Fitting a nanobody to a helical face of MntR

The surface this nanobody covers on MntR, a bacterial transcriptional regulator, is made mostly of two helical stretches. It mixes charged side chains, especially lysines and glutamates, with leucines and a tyrosine that offer nonpolar surface. All the structures and outcomes here come from computation, and no affinity has been measured.

The target sequence is: MRIQHSKEDYLEAILILSEKNPRVRSVDVAEFLSYSKPSISRAITLLQEDGFIELDVNKHILLTKEGKKIASKVYEKHTFFREMLEQAGVDKDTAAADACRIEHAISNKSFDKLKAAYNKNHTAPGGK

The starting nanobody is: EVQLVESGGGLVQAGGSLRLSCVASGIDSDIYIMAWYRQPPGNERDWVATIRNFGTDYADSVKGRFTVSRDNAKNTLYLQMNSLEPEDTATYYCWDFMEDIWGQGTLVTVSS

This is the structural model for those sequences.
């Protein structure tokens, strides 16, 4: 399974950490994901090259606008699938793990259609 | 282009309530992530709450007392603060994560 090392996992983690702390370092991401430092270092380099993150002078990780768009979408997918699985009776740990697998496998186009169809057949609390 | 303006701060007795507002202009995205931060006197800025188009989250210190919400028609973010404590005294800032823009802040003082 490659989802632990996918660019999307890293971007999502950076987004979650960044929402609560503007000074996100690579060690914070490694700790959050329980990944090794060599894996994080490689991922940071690749994400920089792809234009999804930048490093400031203090080596803090900053999502670019494109990185924020990708990370936000992945996080929305995760939340949707985790909650759907929990509502179906899946335990929280299994729901989170399976949501993580699904969020990386589904295209944005398919997800948007699935979400619209699901919400049409199910009343979500608060709607949006 | 994007601007955030907070209001609603003031002096309140412990146990009281306040509602802060943050009016956003220039934001035109279906995806939003907005947050409240606070900076107690002489301290660093601390995260309080986040609202996204798909959920909310709160710092442990404010759970059950504070509620973040958004009025999409008015492009306004709210922070309802109940059961205020002197430790809640701070300048409260609204933040738009997607554009990385901060408001000017609004001062909340909670007296014993």
């Amino acid at each position: 399974m490659r989802i632990q090392h996918s660019k999307e996992d890293y971007l999502e983690a950076i987004l979650i950490l960044s929402e609560k702390n503007p000074r996100v370092r690579s060690v914070d991401v490694a700790e959050f994901l329980s990944y090794s430092k060599p894996s994080i270092s490689r991922a940071i380099t690749l994400l920089q090259e792809d234009g999804f993150i930048e490093l400031d002078v203090n080596k803090h990780i900053l999502l670019t606008k494109e990185g924020k768009k990708i990370a936000s979408k992945v996080y929305e997918k995760h939340t949707f699938f985790r909650e759907m699985l929990e509502q179906a009776g899946v335990d929280k740990d299994t729901a989170a793990a399976d949501a993580c697998r699904i969020e990386h496998a589904i295209s944005n186009k398919s997800f948007d259609k699935l979400k619209a169809a699901y919400n049409k057949n199910h009343t979500a609390p608060g709607g949006k | 282009e994007v601007q955030l303006v907070e209001s609603g701060g003031g002096l309140v007795q412990a146990g009281g309530s306040l509602r802060l507002s943050c009016v956003a202009s220039g934001i035109d995205s279906d995806i939003y992530i907005m947050a409240w931060y606070r900076q107690p006197p002489g301290n660093e800025r601390d995260w309080v709450a986040t609202i996204r188009n798909f959920g909310t989250d709160y710092a442990d210190s404010v759970k059950g007392r504070f509620t973040v919400s958004r009025d999409n028609a008015k492009n306004t973010l709210y922070l309802q603060m109940n059961s205020l404590e002197p430790e809640d005294t701070a300048t409260y800032y609204c933040w738009d994560f997607m554009e990385d823009i901060w408001g000017q802040g609004t001062l909340v003082t909670v007296s014993s």

Residues are numbered sequentially along each chain, without an antibody numbering scheme. In the starting model, the binder's CDR1 and CDR2 loops meet target L15, E19 and K20, and CDR2 also reaches Y75, E76 and T79. CDR3 lies against target L15, S18, E19, L63, K65 and K68, while framework residues Y37 and W47 contact target E19 and K20. Each round makes one substitution in the running best, which begins as this design.

Q: Suppose the budget covers only variants with improved predicted binding. Does D100E qualify?

A: It doesn't; predicted binding goes down. Binder D100, in CDR3, only grazes target K68. Glutamate keeps the charge and adds one carbon, yet the variant has no reliable modelled pose. So faint a starting contact does not explain the loss.

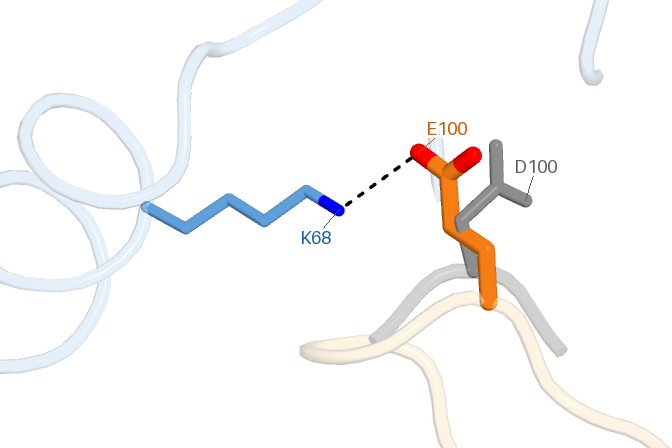
D100E near target K68, with the old side chain in gray, the new one in orange and target residues in blue. In every panel, a dashed line is a polar contact in that particular model; a bond that most other predictions lack is treated as absent in the text.

Q: Does R52P bring stronger predicted binding than the running best?

A: No, it weakens sharply. Binder R52, in CDR2, forms a salt bridge with target E19 and rests against Y75. Proline has neither the charge nor the reach for that job, and the model finds no convincing placement for the variant.

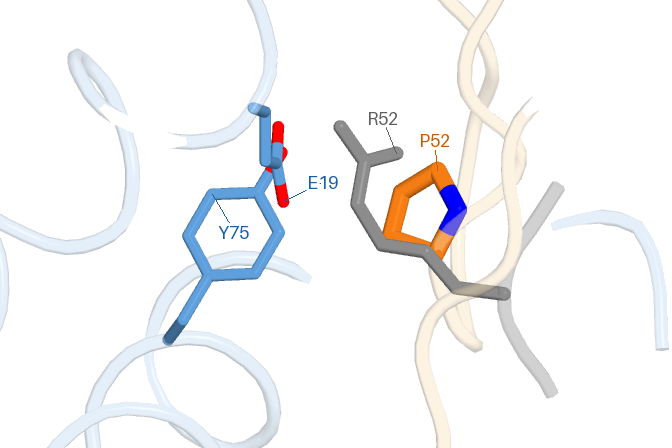
R52P with target E19 and Y75.

Q: Is the F54W variant predicted to be a poorer binder than the running best?

A: No, it comes out as a better one. Binder F54, in CDR2, lies against target Y75, E76 and T79. Tryptophan keeps those contacts and adds S72, so its larger ring system probably covers more of the helix. F54W is carried forward.

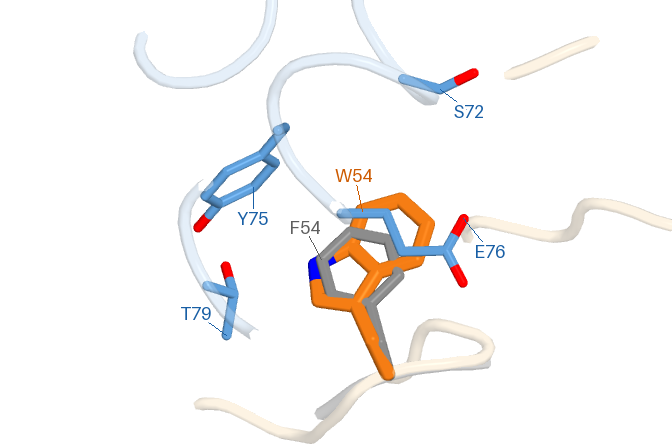
F54W with target S72, Y75, E76 and T79.

Q: Would the F97N variant be preferred over the running best for engaging the target?

A: No, the running best is predicted to bind better. Binder F97, in CDR3, nestles against target L15, L63 and K68, and its backbone hydrogen-bonds to K68. With asparagine, the pose becomes uncertain. A small polar amide is likely a poor substitute for a ring among leucines and the carbon chain of a lysine.

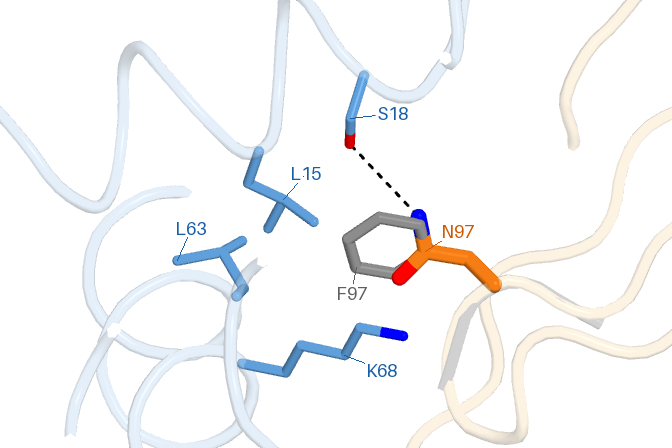
F97N with target L15, S18, L63 and K68.

Q: True or false: F97Y weakens predicted binding.

A: False, it strengthens it. Tyrosine keeps the contacts with target L15 and K68, including the backbone hydrogen bond. It gives up L63 but now touches S18 and E19 and hydrogen-bonds to S18, while binder M98 picks up target S72. The site seems to suit a ring with a polar tip. F97Y joins F54W in the running best.

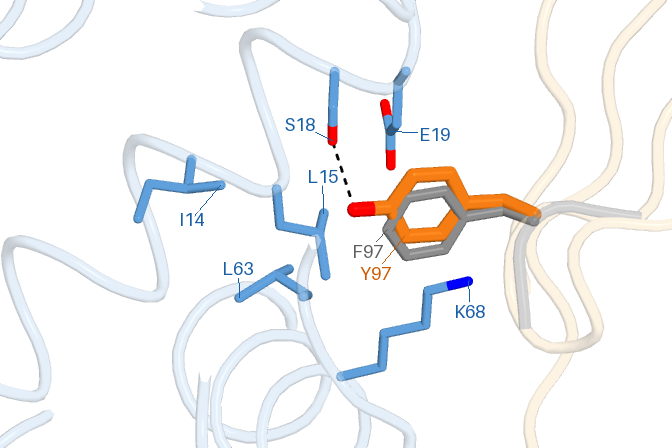
F97Y with target I14, L15, S18, E19, L63 and K68.

Q: If only gains in predicted binding earn a place, does M34L qualify?

A: It qualifies; predicted binding goes up. Neither methionine nor leucine at this CDR1 position makes lasting contact with the target, but binder I31 gains a contact with target K73. This position usually faces the nanobody's core, so leucine may adjust how the loop sits, although the contacts cannot establish that. M34L is kept, alongside F54W + F97Y.

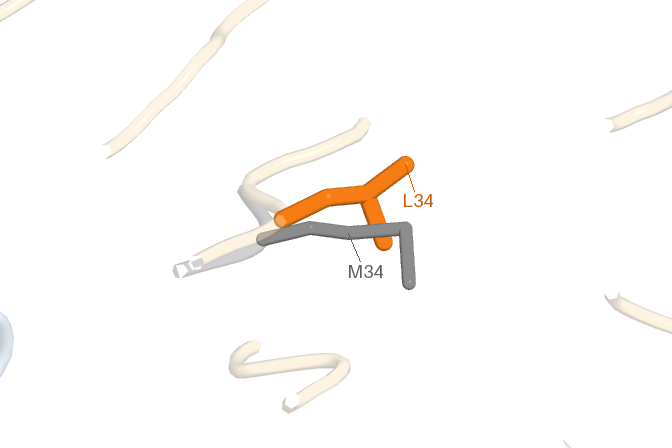
M34L, with no target residue close enough to be drawn.

Q: Does I33M lead to stronger predicted binding than the running best?

A: No, it falls a long way. Binder I33, in CDR1, sits against target L15 and E19, and methionine does too. Binder T50 even gains a hydrogen bond to E19. However, binder W95 loses target E19, and I31 loses target S72. The longer, more flexible chain may unsettle neighbours that fit around compact isoleucine.

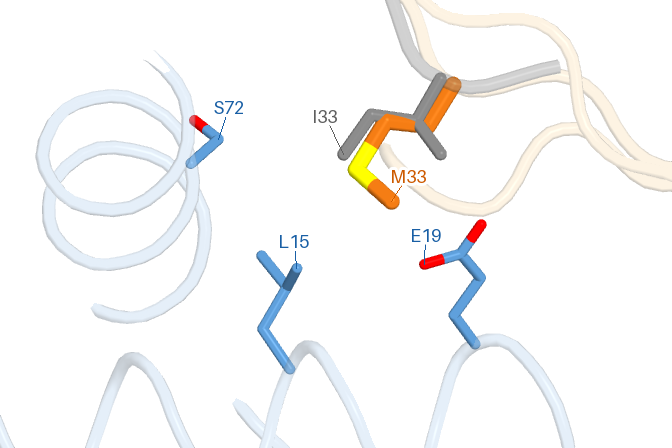
I33M with target L15, E19 and S72.

Q: Is the R52S variant expected to be a poorer binder than the running best?

A: Yes, a much poorer one. Serine is too short to replace arginine against target Y75 and cannot form the salt bridge to E19. No dependable pose emerges. Because serine lacks proline's backbone constraints, the missing arginine is the likelier cause of both losses.

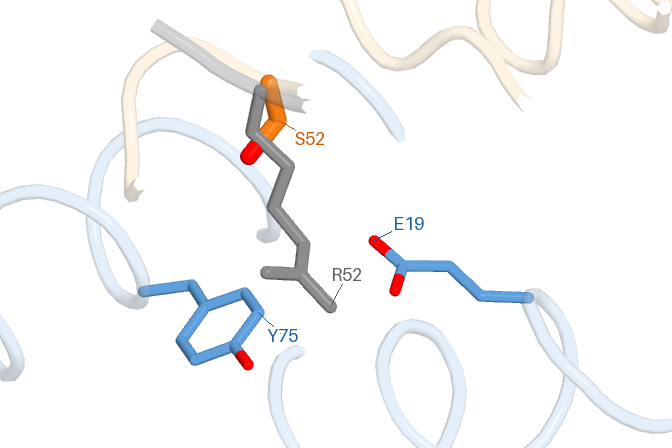
R52S, laid onto the earlier design's pose, with target E19 and Y75.

Q: Would Y97N be preferred over the running best?

A: No, the running best is predicted to bind far better. Asparagine retains the hydrogen bond to target S18 and the backbone bond to K68, but the ring's packing against L15, S18, E19 and K68 is gone. Binder W95 gains target S18, while I31 and M98 lose their contacts around target S72 and K73. Hydrogen bonds alone appear insufficient here.

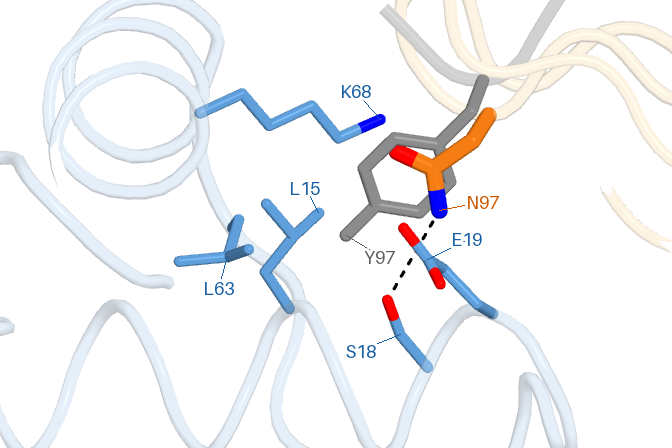
Y97N with target L15, S18, E19, L63 and K68.

Q: True or false: T50N makes the nanobody a weaker binder in the prediction.

A: True, it becomes weaker. Binder T50, in CDR2, just brushes target E19, whereas asparagine hydrogen-bonds to it. Meanwhile, binder I31 loses target S72 and K73, and M98 loses S72. The new bond may come with a shift that costs more on the other helix than it gains on this one.

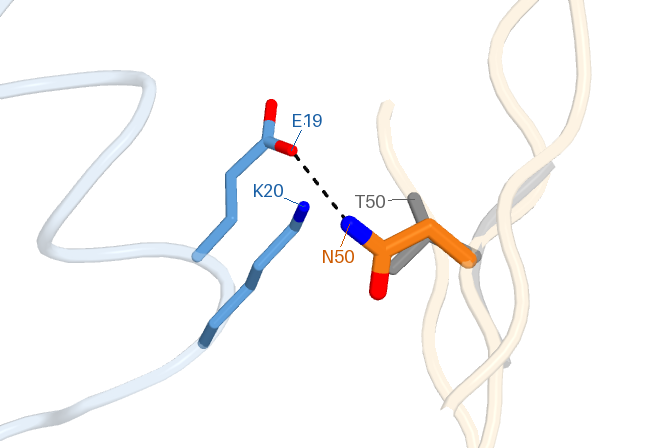
T50N with target E19 and K20.

Q: On a budget reserved for predicted improvements, does I33Y make the cut?

A: It doesn't; predicted binding drops steeply. Tyrosine touches and hydrogen-bonds to target E19 but lacks isoleucine's contact with L15. Binder W95 and Y97 both lose E19, and Y37 loses its hydrogen bond to the target K20 backbone, although M98 gains target K69. As with methionine, a bulkier or longer side chain seems to disrupt the cluster around E19.

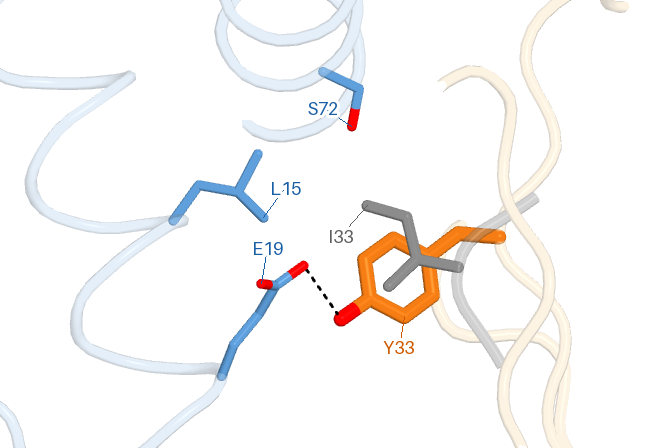
I33Y with target L15, E19 and S72.

Q: Does W54F give stronger predicted binding than the running best?

A: No, it weakens. The restored phenylalanine still meets target Y75, E76 and T79 but misses S72. Binder I31 and M98 also lose their hold on the S72 and K73 patch. Tryptophan's advantage therefore persists with F97Y + M34L present, perhaps because it helps seat all these loops against the helix.

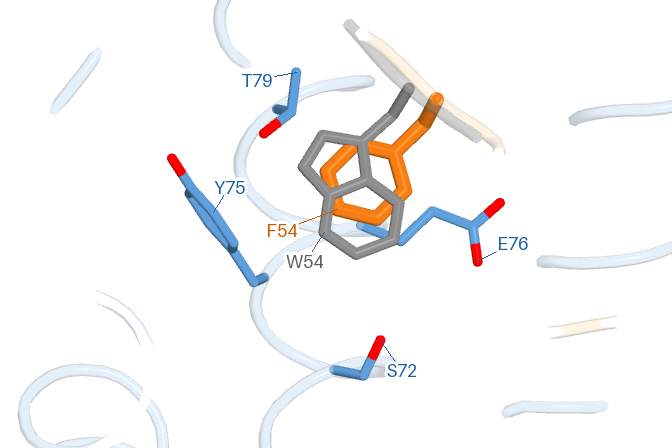
W54F with target S72, Y75, E76 and T79.

Q: Is the D100W variant modelled as a poorer binder than the running best?

A: Yes, far poorer. Where aspartate skims target K68, tryptophan reaches target P22 and L62. At the same time, binder I31 and M98 come away from the S72 and K73 patch. The large ring may find its new contacts by pulling the nanobody out of its better position.

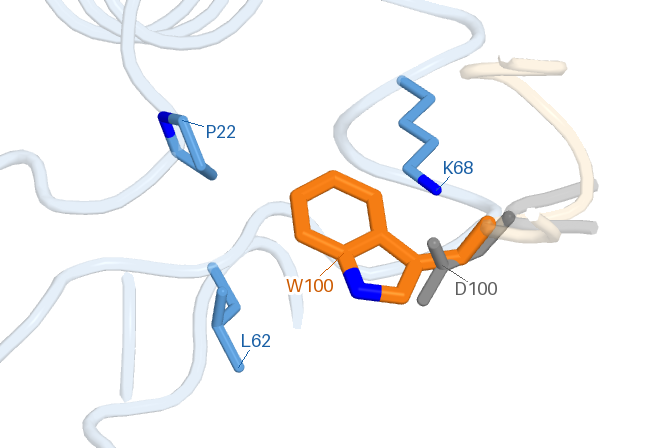
D100W with target P22, L62 and K68.

Q: Would the M98W variant be the preferred one for engaging MntR?

A: No, the running best is favored by a wide predicted margin. Binder M98, in CDR3, lies against target K68 and S72. Tryptophan contacts K68 and K69 and has a backbone hydrogen bond to K68, but it leaves S72, and binder I31 loses both S72 and K73. A slender, flexible chain probably fits this spot more easily than a broad, rigid ring.

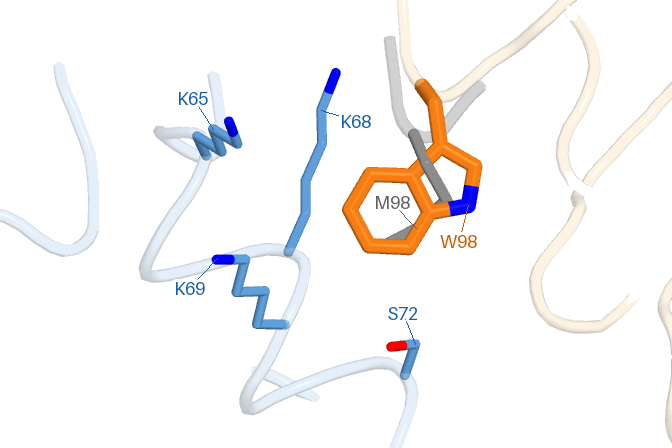
M98W with target K65, K68, K69 and S72.

Q: True or false: Y97Q lowers predicted binding.

A: True, and by a lot. Glutamine still touches target L15 and E19, keeps the backbone bond to K68 and adds a hydrogen bond to the L15 backbone. It loses S18 altogether, along with the packing against K68. Together with the asparagine variants, this suggests that an amide cannot replace the ring's broad surface.

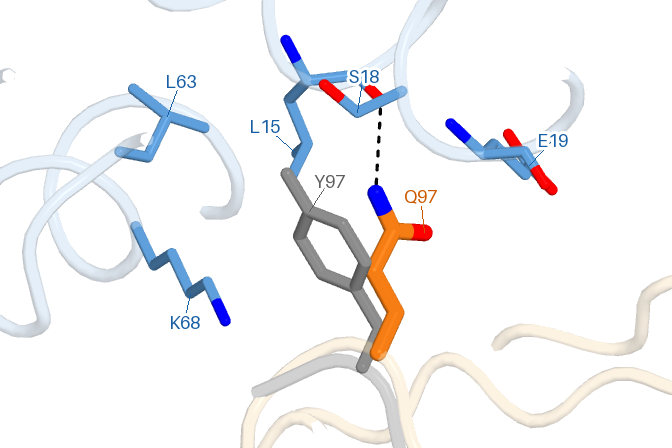
Y97Q with target L15, S18, E19, L63 and K68.

Q: With room in the budget only for better predicted binders, does D57Q qualify?

A: It doesn't; predicted binding declines. Binder D57, in CDR2, forms a salt bridge with target K20. Neutral glutamine makes only glancing contact with K20 and Y75, and binder M98 loses target S72. The lost charge pairing is the simplest explanation.

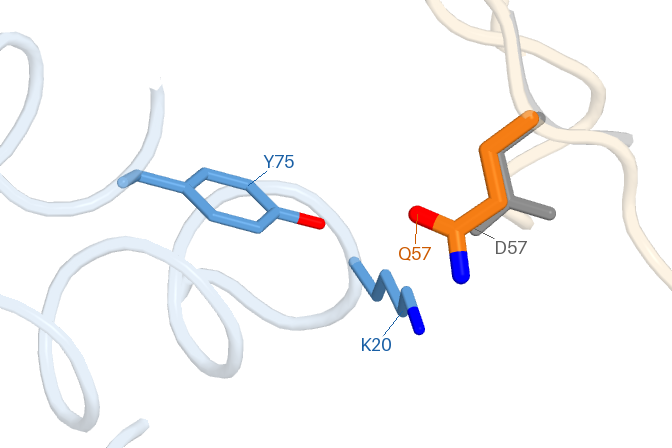
D57Q with target K20 and Y75.

Q: Does D100N bring about stronger predicted binding than the running best?

A: No; the two are about level, so the running best stays. Asparagine grazes target K68 just as aspartate does, and binder I31 loses target K73 at no evident cost. Given the glutamate and tryptophan results, small size seems to matter more here than negative charge.

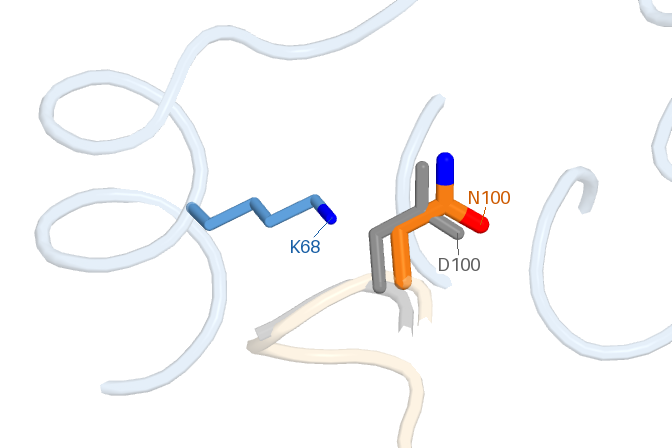
D100N with target K68.

Q: Is R52E predicted to make a poorer binder than the running best?

A: Yes, a far poorer one, and its placement on the target cannot be trusted. Glutamate replaces the arginine that pairs with target E19 and leans on Y75. Repulsion from E19 could contribute, but neutral replacements also fare badly, so losing arginine may be enough.

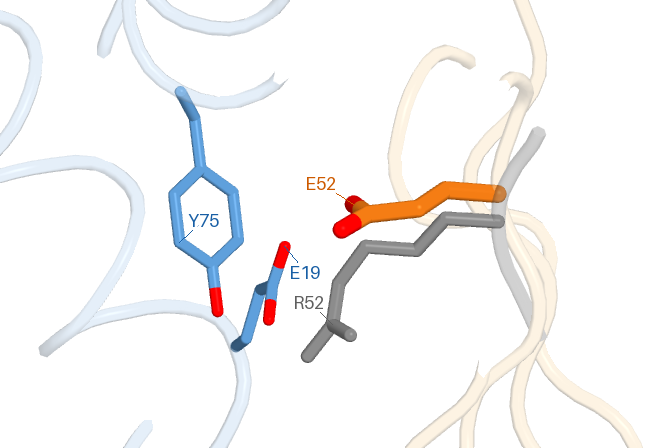
R52E with target E19 and Y75.

Q: Would W95F be preferred over the running best?

A: No, the running best is expected to bind much better. Binder W95, in CDR3, presses against target E19, while the smaller phenylalanine keeps no consistent target contact. Binder D100 gains a salt bridge with target K68, but Y97 loses E19, Y37 loses its bond to the K20 backbone and I31 loses S72. Tryptophan's bulk probably supports the surrounding interface as well as its own contact.

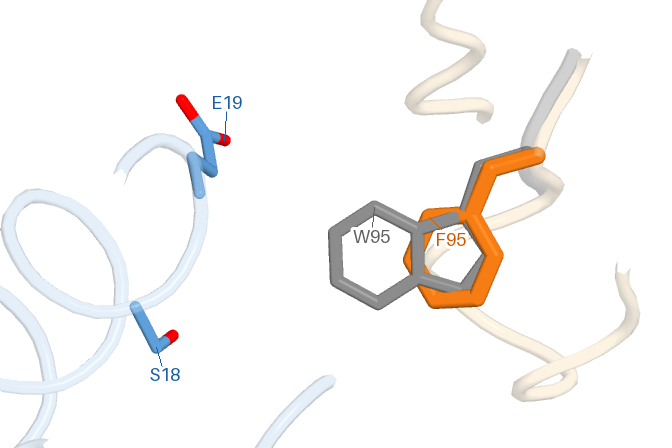
W95F with target S18 and E19.

The best design overall carries M34L + F54W + F97Y. It is predicted to bind far better than the starting nanobody, though its modelled interface is only moderately confident.

Its sequence is: EVQLVESGGGLVQAGGSLRLSCVASGIDSDIYILAWYRQPPGNERDWVATIRNWGTDYADSVKGRFTVSRDNAKNTLYLQMNSLEPEDTATYYCWDYMEDIWGQGTLVTVSS

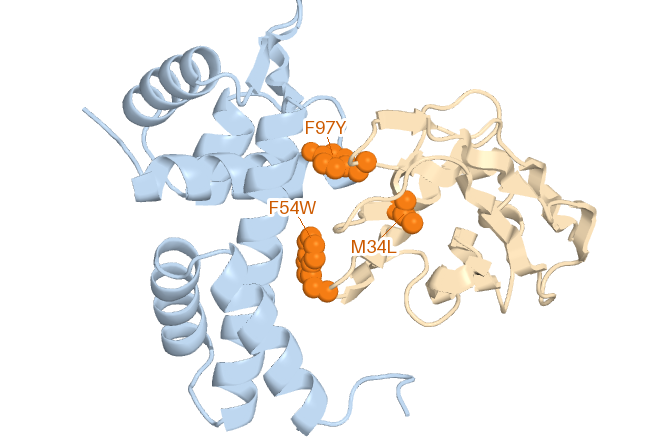
The whole final complex, with the target in pale blue, the binder in pale orange and the side chains that differ from the start as orange spheres.

So what does this face of MntR want? Around target E19, the predictions favor arginine at binder position 52 for the salt bridge, compact isoleucine at 33 and bulky tryptophan at 95. At binder position 97 they favor an aromatic ring, best of all tyrosine, which adds a hydrogen bond to target S18. Binder D57 supplies a negative partner for target K20. On the other helix, the predictions favor tryptophan at binder position 54, spanning target S72 to T79, and slender methionine at 98. Leucine at 34 appears to help indirectly.

The final model also pairs binder E44 with target R23 and E99 with K65, and places binder I31 against target S72 and K73, Y37 against the E19 and K20 backbone, and W47 against K20. No round tests those binder positions.

The predictions argue against removing the charges at binder positions 52 and 57, putting amides at 97, shrinking the tryptophans at 54 and 95, or using the larger side chains tried at 33, 50, 98 and 100. Several weaker variants gain a hydrogen bond or a patch of packing while losing contacts elsewhere, so the favored substitutions are those that leave the nanobody seated on both helices.